# A nanobody against an Actinomadura ATP-binding protein

The starting nanobody sits across a helix and a neighbouring strand of its target, an ATP-binding protein from Actinomadura.

Target: MTDTIVLKPVPESIKTARDAVSLVASVWGINDYIPRVVVSELVTNAVRHSAPDDHIVVRAYQMNGKRFIEVWDQADGMPRTQTPAETDECGRGLILLSFLVERWGVRPLNERGKVVYAELRP

Starting nanobody: QVQLQESGGGLVQAGGSLRLSCAASGTINSNYLMGWYRQAPGKERELVAGILNSGFTVYADSVKSRFTISRDNAKNTVYLQMNSLKPEDTAVYYCAARRLEPNSPFYWGQGTQVTVSS

A model of the two together, with the target as the first chain:
């Protein structure tokens, strides 16, 4: 099952993304906690690096028995997994992702932008 | 590669404490995270606590203030101090490690049983 939503790069879009993946998790028959955390971190990163006129695309899908959450943006900045400063709440999210998902990665898009993806744990 | 050995599990009364240890061997360096995960019967494996070489830590909400993760980098050993244990903490506890790079696999220990009786 695939669900796709297009969002503006504003903080309010994070809630919309979380609610969308909760619905997808329900369809998949899995707990929505990890999917909600994952999409929150990915969309937060996309919002931070997007211009106001950009769009963000969130996709959640299954392929070959594996579940994925992807966030597409139009920014070229790479996500960071470096240890954040103690008070830097934004940097901690990508490290949290490394504890929670089977794997994550980034692939560039042809013209500009990138996809940050996460494969959920079984 | 990386091998992980857990110890310290067992049976304990509710309200009691246990300390889990995880010794890592192989090529562990500052570019690795380490953590404790748990899996109760019929449930999914979940993160309990994680730690980076820098000392930065994360905790599941259900264990905040009761559990403390720490690391001895000289011994490549990670500890989980579990206080105020509850029956719902009963699970197999797994030590895990992975590189902080994209597409890095987890390395898992074999697990240690923690049973909290009421």
């Amino acid at each position: 099952m695939t669900d796709t939503i297009v969002l503006k790069p504003v903080p309010e879009s994070i809630k919309t993304a979380r609610d969308a993946v909760s619905l997808v998790a329900s369809v998949w028959g899995i707990n929505d906690y990890i999917p909600r955390v994952v999409v929150s971190e990915l969309v937060t990163n996309a919002v931070r690096h997007s211009a106001p006129d950009d769009h963000i695309v969130v996709r959640a899908y299954q392929m070959n028995g594996k579940r994925f959450i992807e966030v597409w943006d139009q920014a070229d900045g790479m996500p960071r997994t470096q240890t954040p400063a103690e008070t830097d709440e934004c940097g901690r999210g990508l490290i949290l992702l490394s504890f929670l998902v089977e794997r994550w990665g980034v692939r560039p898009l042809n013209e500009r932008g990138k996809v940050v993806y996460a494969e959920l744990r079984p | 590669q990386v091998q992980l050995q857990e110890s310290g599990g067992g049976l304990v009364q509710a309200g009691g404490s246990l300390r889990l240890s995880c010794a890592a061997s192989g090529t562990i360096n500052s570019n690795y995270l380490m953590g404790w995960y748990r899996q109760a019967p019929g449930k999914e494996r979940e993160l309990v606590a994680g730690i980076l070489n820098s000392g930065f830590t994360v905790y599941a909400d259900s264990v905040k203030s009761r559990f403390t993760i720490s690391r001895d980098n000289a011994k490549n050993t990670v500890y989980l101090q579990m206080n105020s244990l509850k029956p719902e903490d009963t699970a197999v506890y797994y030590c895990a490690a992975r590189r902080l790079e994209p597409n890095s696999p987890f390395y898992w220990g074999q697990g240690t049983q923690v049973t909290v009786s009421s």

Numbering is sequential along each chain, not by antibody convention. The binder's Leu33, Leu47, Leu52, Val58 and Phe106 surround target Phe99, while CDR2 reaches target Arg92 and Ile95 and CDR3 meets the strand at target Trp104. Every structure and effect described here comes from computational prediction, not measurement.

## CDR1 and CDR2 over the helix

Step 1 changes binder Ile51 to Thr and Val58 to Ala. Val58 rests against target Phe99, which Ile51 only grazes. In silico, affinity falls far below that of the start, which remains the working design. No reliable binding mode emerges. Lost cover for the ring or a disturbed CDR2 could each be responsible.

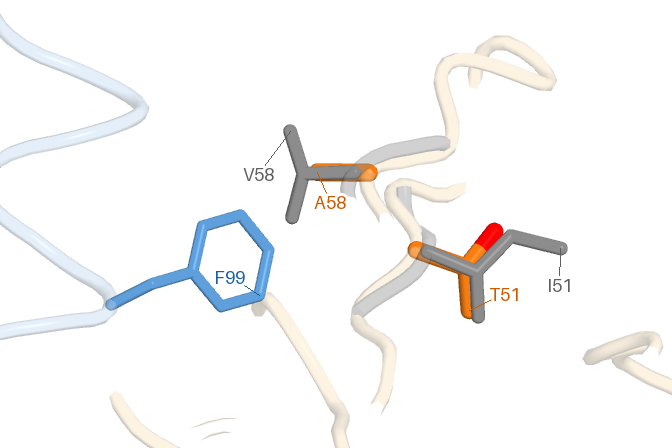
Binder Ile51 to Thr and Val58 to Ala beside target Phe99, with old side chains gray, new ones orange and the target blue. Each close-up shows one of several predicted models, with close polar atoms joined by dashes; the description keeps to bonds found in a majority of the models.

Step 2 changes binder Asn29, which has no consistent target contact, to Ser. The predicted verdict is an equivalent binder, and Asn stays. Serine finds no partner either, which probably explains the indifference.

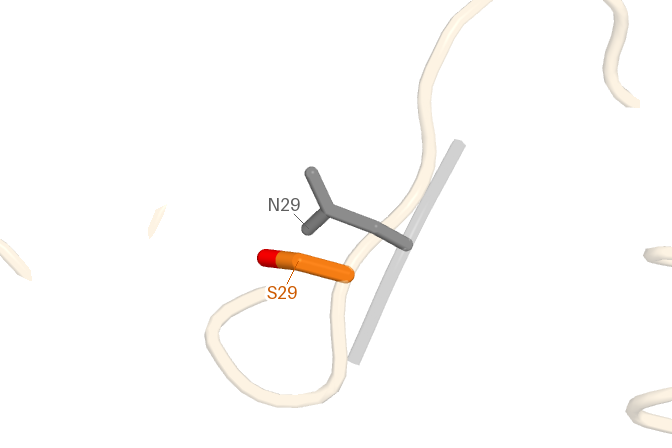
Binder Asn29 to Ser, with no target residue close enough to draw.

Step 3 combines binder Asn53 to Ser with Phe56 to Tyr. Asn53 makes no lasting contact, while Phe56 lies against target Arg92 and Ile95. Think of the pair as an upgrade to predicted binding; both enter the working design. Tyr56 keeps only the Ile95 contact and Ser53 adds none, so the contacts do not explain the gain, and neither substitution can claim it alone.

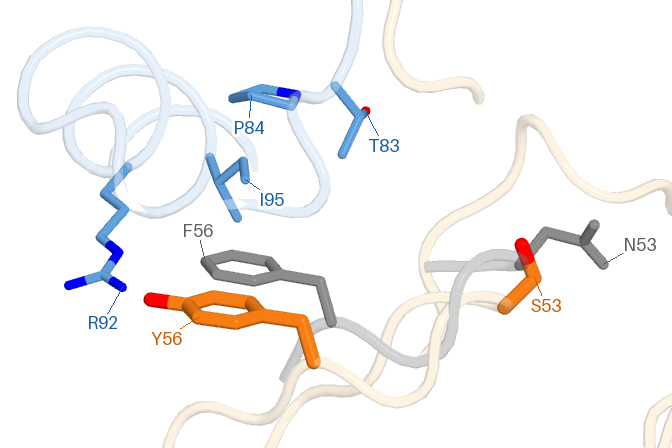
Binder Phe56 to Tyr and Asn53 to Ser near target Thr83, Pro84, Arg92 and Ile95.

Step 4 changes binder Leu33, which touches target Ser98 and Phe99, to Trp. Computed affinity drops steeply against the working design, and the nanobody can no longer be placed with confidence. The indole is probably too large for a space that leucine fits.

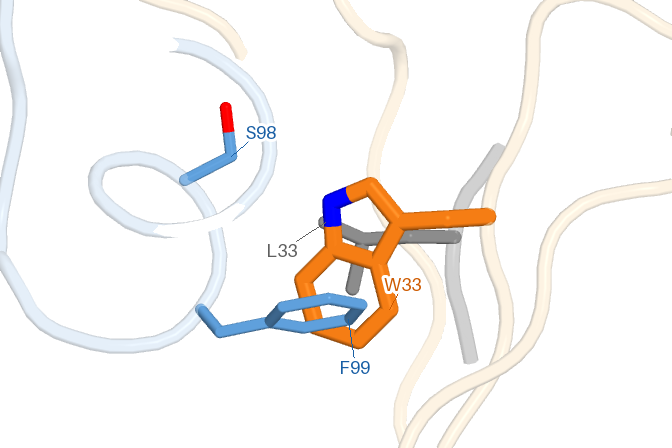
Binder Leu33 to Trp beside target Ser98 and Phe99.

Step 5 changes binder Tyr56 to Ser and Leu100 to Ile; the old residues contact target Ile95 and Thr83, respectively. The modelled verdict is an impaired binder, and the pair is dropped. Neither replacement holds a steady contact, which suggests that at least one of these positions needs its reach.

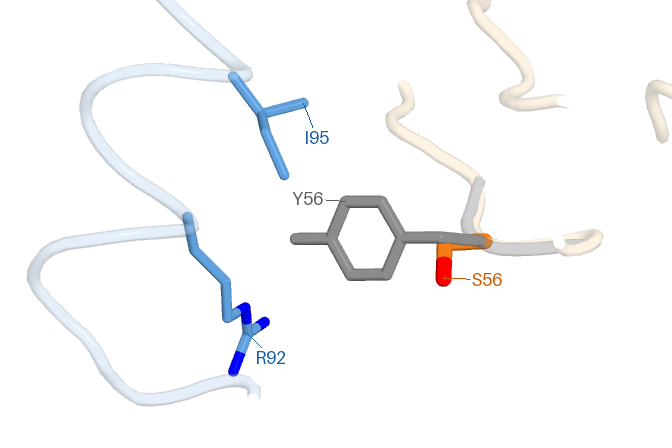
Binder Tyr56 to Ser near target Arg92 and Ile95.

## From the helix to the strand

Step 6 makes four binder substitutions: Gly50 to His, Ser54 to Tyr, Tyr56 to Ser and Pro102 to His. Gly50 brushes target Phe99, Ser54 has no regular partner, Tyr56 meets target Ile95, and Pro102 lies on target Thr81 and Trp104. Consider the set a large downgrade to predicted binding, with no trustworthy pose. Histidine may crowd Phe99 where glycine leaves room, but the other three changes could matter as much.

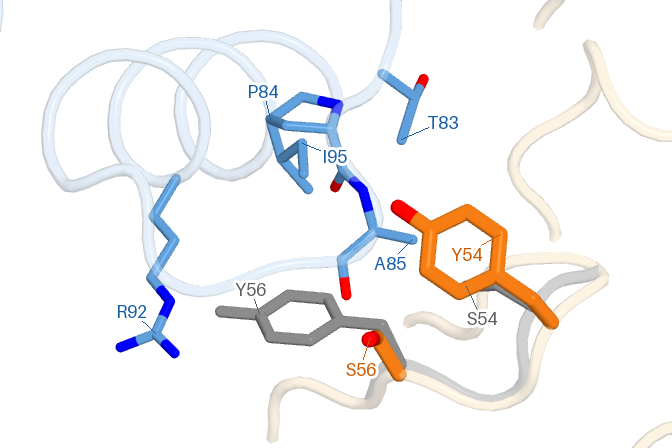
Binder Ser54 to Tyr and Tyr56 to Ser, laid onto the earlier pose, near target Thr83, Pro84, Arg92 and Ile95.

Step 7 changes binder Met34, in marginal contact with target Phe99, to Leu. In silico, affinity is on par with the working design, which keeps Met. Leucine is just as marginal, plausibly because this position usually faces a nanobody's own core.

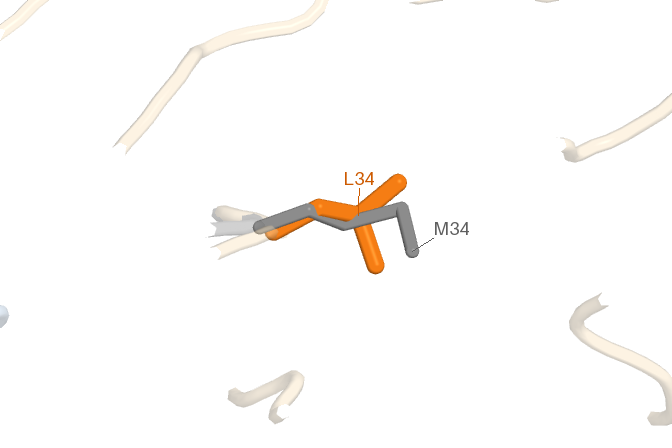
Binder Met34 to Leu, with no target residue near enough to show.

Step 8 changes binder Arg98 to Gln and Asn103 to Glu. Arg98 hydrogen-bonds to the backbone of target Ser98, Val101 and Glu102. Asn103 pairs backbone to backbone with target Trp104 and also bonds to target Tyr117. The computed verdict is a severely impaired binder that finds no convincing placement. A longer, charged glutamate might upset the strand pairing, although its effect cannot be separated from the glutamine's.

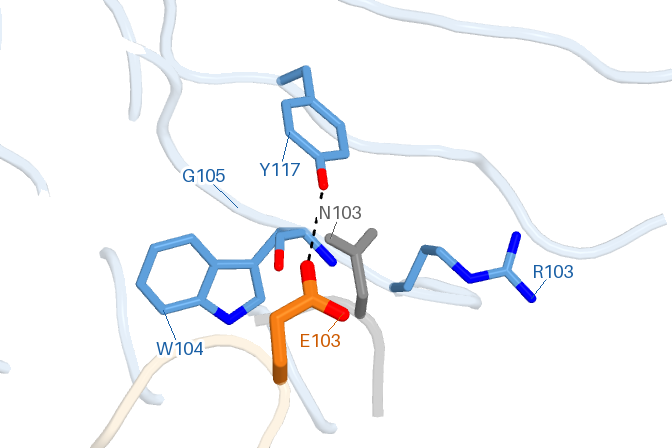
Binder Asn103 to Glu beside target Arg103, Trp104, Gly105 and Tyr117.

## Around target Ile95 and Phe99

Step 9 changes binder Leu52, which lies against target Ile95 and Phe99, to Phe. Think of this as an upgrade to modelled binding, and it is carried forward. Phe52 trades Phe99 for target Thr83 while keeping Ile95, and binder Leu100 picks up target Thr81 and Ile95. Meanwhile binder Leu33 loses target Ser98, and binder Phe106 loses target Phe99. The gain may come from packing that shifts toward Ile95 and the adjacent target loop.

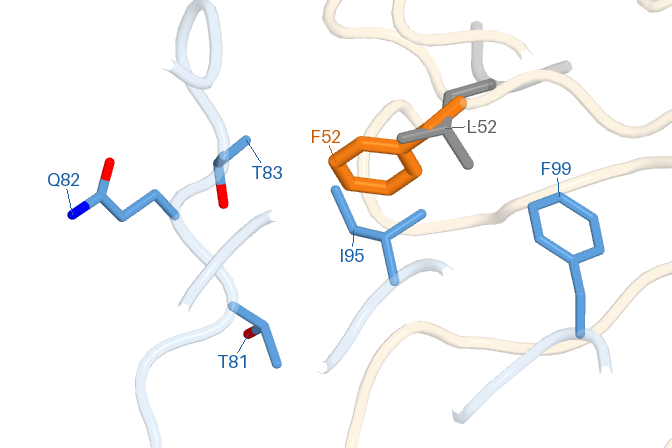
Binder Leu52 to Phe among target Thr81, Thr83, Ile95 and Phe99.

Step 10 changes binder Leu33 to Arg and Gly50 to Asp. Leu33 presses on target Phe99, and Gly50 just reaches it. Predicted affinity declines sharply, leaving the complex ill defined. The likely cost is stripping water from charged groups to bury them beside a phenyl ring.

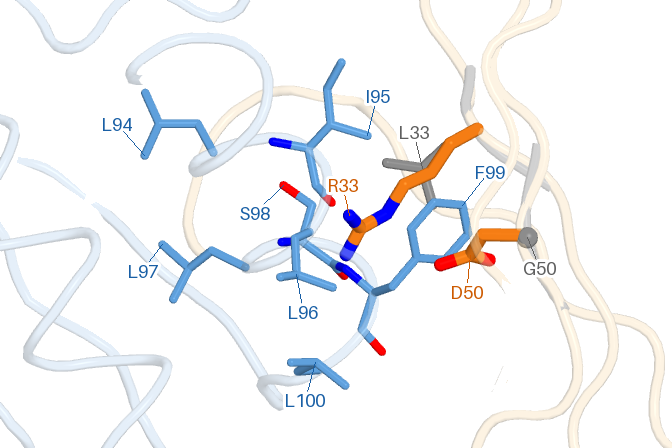
Binder Leu33 to Arg and Gly50 to Asp, laid onto the earlier pose, along target Leu94 through Leu100.

Step 11 changes binder Leu33 to Tyr, Gly50 to Met, Ser54 to His and Arg98 to Lys. The first two adjoin target Phe99, Ser54 skims target Thr83 and Pro84, and Arg98 leans on target Ser98 while bonding to the target backbone. The predicted verdict is a badly impaired binder, without a credible docking. Added bulk around Phe99 is one plausible cause among several.

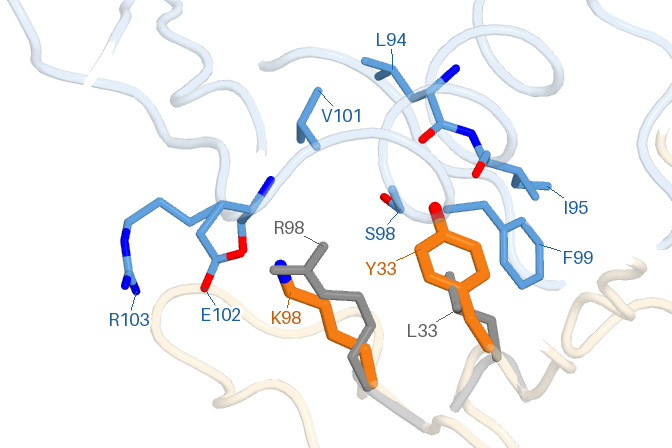
Binder Arg98 to Lys and Leu33 to Tyr, laid onto the earlier pose, near target Ile95, Ser98, Phe99 and Glu102.

Step 12 changes only binder Leu33, still against target Phe99, to Asp. This amounts to a large downgrade in expected binding, and the pose becomes uncertain. Aspartate is no bigger than leucine, so the position appears to need nonpolar character as well as fit.

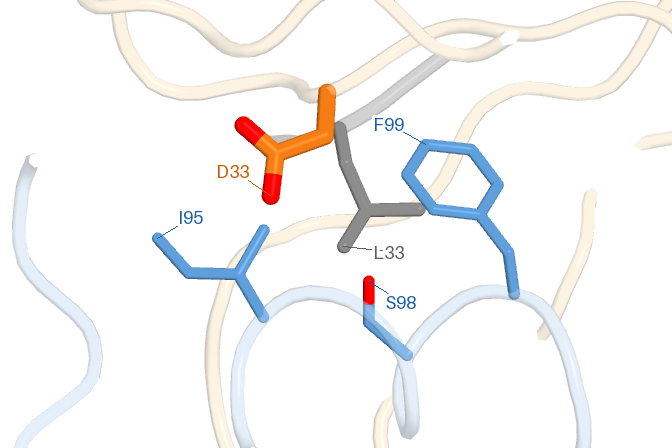
Binder Leu33 to Asp beside target Ile95, Ser98 and Phe99.

Step 13 changes binder Gly50 to Gln, Phe52 to Ser, Ser54 to Gly and Asn103 to Thr. Gly50 grazes target Phe99, and Ser54 target Thr83 and Pro84; Phe52 covers target Thr83 and Ile95, and Asn103 bonds to target Trp104 and Tyr117. In silico, affinity falls far below the working design's, and no dependable complex forms. Crowding, lost packing and a disturbed strand contact are all candidates.

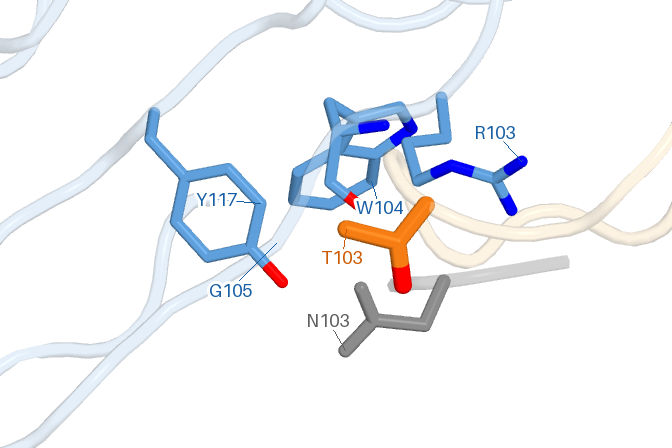
Binder Asn103 to Thr, laid onto the earlier pose, beside target Trp104 and Tyr117.

## CDR3 and its neighbours

Step 14 changes binder Tyr32 to Trp, Met34 to Leu, Phe52 to Ala and Leu100 to Phe. Tyr32 has no steady partner and Met34 hardly reaches target Phe99. Phe52 and Leu100 share target Ile95 and touch target Thr83 and Thr81, respectively. The computed verdict is an improved binder, and all four join the working design.

Binder Phe100 now spans target Pro84, Glu86, Leu94 and Ile95, while Ala52 only brushes Glu86 and Ile95. Trp32 and Leu34 add no contacts, but binder Leu33 gains target Ile95 and binder Tyr37 settles against target Phe99. Shrinking position 52 may let the new ring lodge between the target's loop and helix, though this step isolates no single substitution.

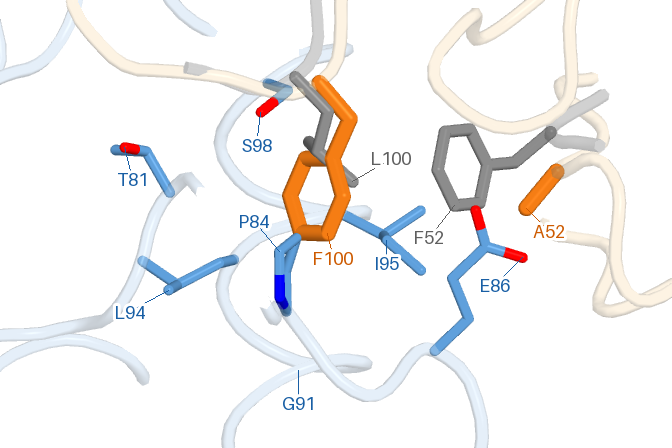
Binder Leu100 to Phe and Phe52 to Ala among target Pro84, Glu86, Leu94 and Ile95.

Step 15 repeats binder Asn29 to Ser, at a position still without stable contact. Think of it as neutral for predicted binding; it is not kept. Serine engages nothing, and binder Tyr37 loses its packing with target Phe99 at no evident cost.

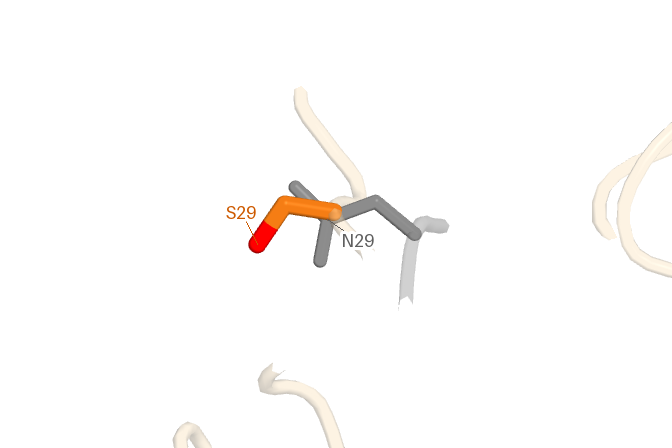
Binder Asn29 to Ser, with no target residue within drawing range.

Step 16 changes binder Phe100, seated against target Pro84, Glu86, Leu94 and Ile95, to Asp. Modelled affinity declines, so Phe stays. Asp100 hydrogen-bonds to target Thr81, and binder Ala52 takes over from Leu33 on target Ile95. The new bonds apparently cannot repay the loss of a broad nonpolar contact.

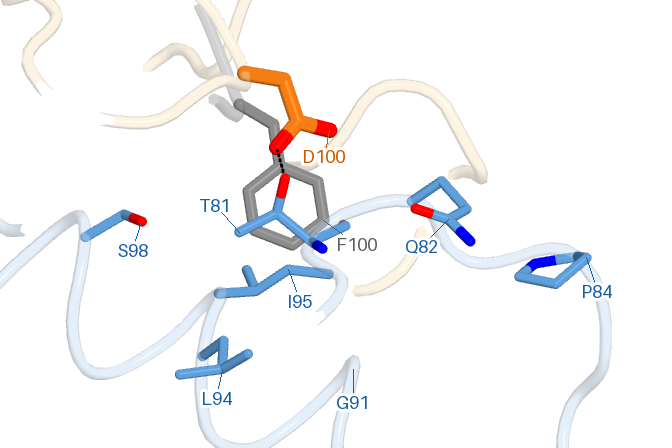
Binder Phe100 to Asp near target Thr81, Pro84, Leu94 and Ile95.

Step 17 changes binder Arg98 to Leu. The arginine rests on target Ser98 and bonds to the backbone of target Ser98, Val101 and Glu102. The predicted verdict is an equivalent binder, and Arg is retained. Leu98 lies against target Ser98 and Phe99, and binder Phe106 replaces Trp108 against target Arg121. Packing seems able to stand in for those hydrogen bonds, so their loss alone is unlikely to explain step 8.

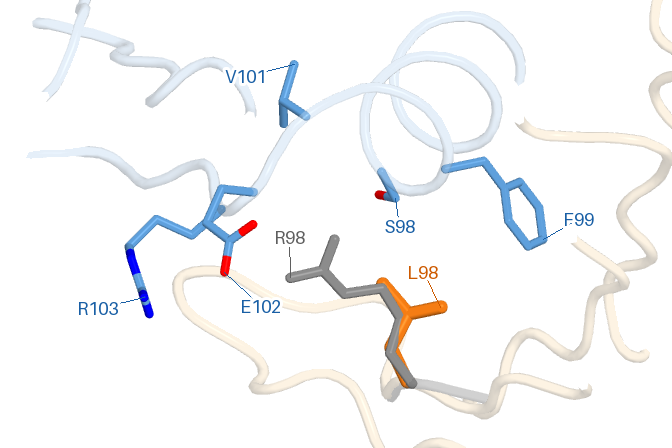
Binder Arg98 to Leu beside target Ser98, Phe99, Val101 and Glu102.

## The CDR1 and CDR2 face

Step 18 tries binder Leu33 to Trp again, with the leucine now touching target Ile95 and Phe99. Read it as a large downgrade to computed binding, with no well-supported pose. Even with alanine at binder position 52, there seems to be no room for an indole.

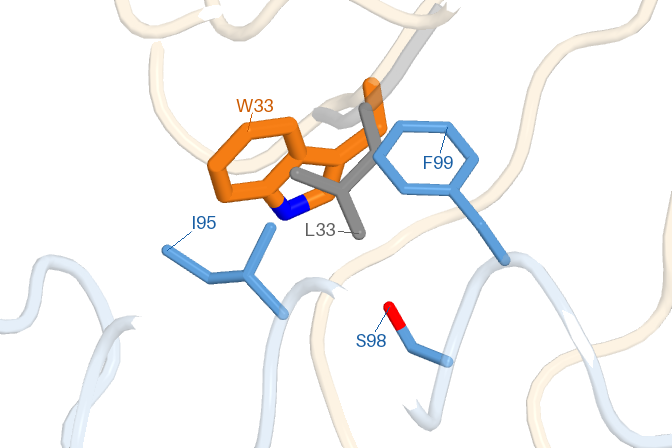
Binder Leu33 to Trp beside target Ile95, Ser98 and Phe99.

Step 19 changes binder Thr57, which has no persistent target contact, to Ala. In silico, affinity matches that of the working design, which keeps Thr. Alanine is equally unengaged, probably because this side chain points away from the target.

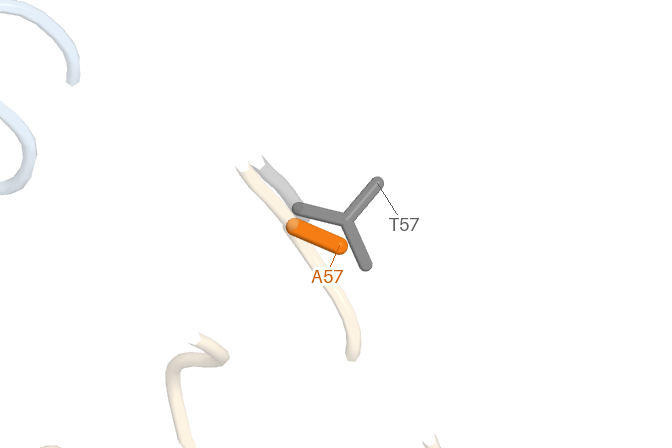
Binder Thr57 to Ala, with no target residue close enough to appear.

## What the target wants

The best design is the one from step 14, which differs from the start by Tyr32 to Trp, Met34 to Leu, Leu52 to Ala, Asn53 to Ser, Phe56 to Tyr and Leu100 to Phe. Its predicted binding is far better than the start's, with moderate confidence in the modelled interface.

Final nanobody: QVQLQESGGGLVQAGGSLRLSCAASGTINSNWLLGWYRQAPGKERELVAGIASSGYTVYADSVKSRFTISRDNAKNTVYLQMNSLKPEDTAVYYCAARRFEPNSPFYWGQGTQVTVSS

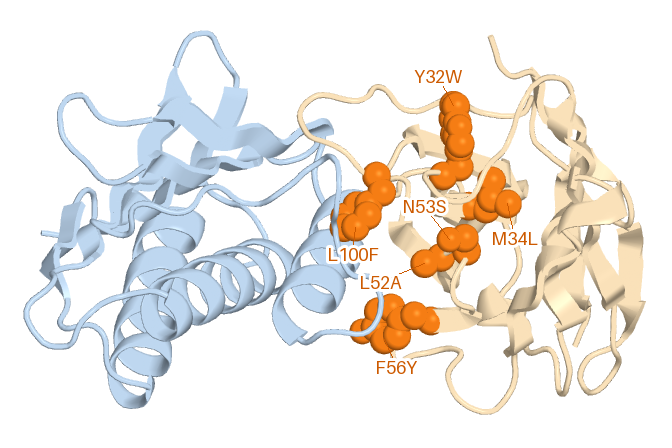
The final complex, with the target pale blue, the binder pale orange and side chains that differ from the start as orange spheres.

The predictions favor a snug, nonpolar surface over target Ile95 and Phe99. Leucine at binder position 33 is the clearest preference, with Tyr37, Leu47, Val58 and Phe106 also enclosing Phe99. They also favor aromatic rings at binder positions 56, against target Arg92 and Ile95, and 100, between loop and helix, where Phe arrives together with a small residue at 52.

At the edges, the best model has binder Ser54 bonded to target Glu86, and binder Pro102 and Asn103 holding the strand at target Trp104, though none is tested alone. Binder position 98 accepts either arginine's hydrogen bonds or leucine's packing, and 29, 34 and 57 tolerate the mild changes tried.

The predictions disfavor bulk or charge at binder position 33 and aspartate at 100. With less certainty, because these changes come only in combinations, they also argue against enlarging binder Gly50, trimming Tyr56 or Val58, or replacing Asn103.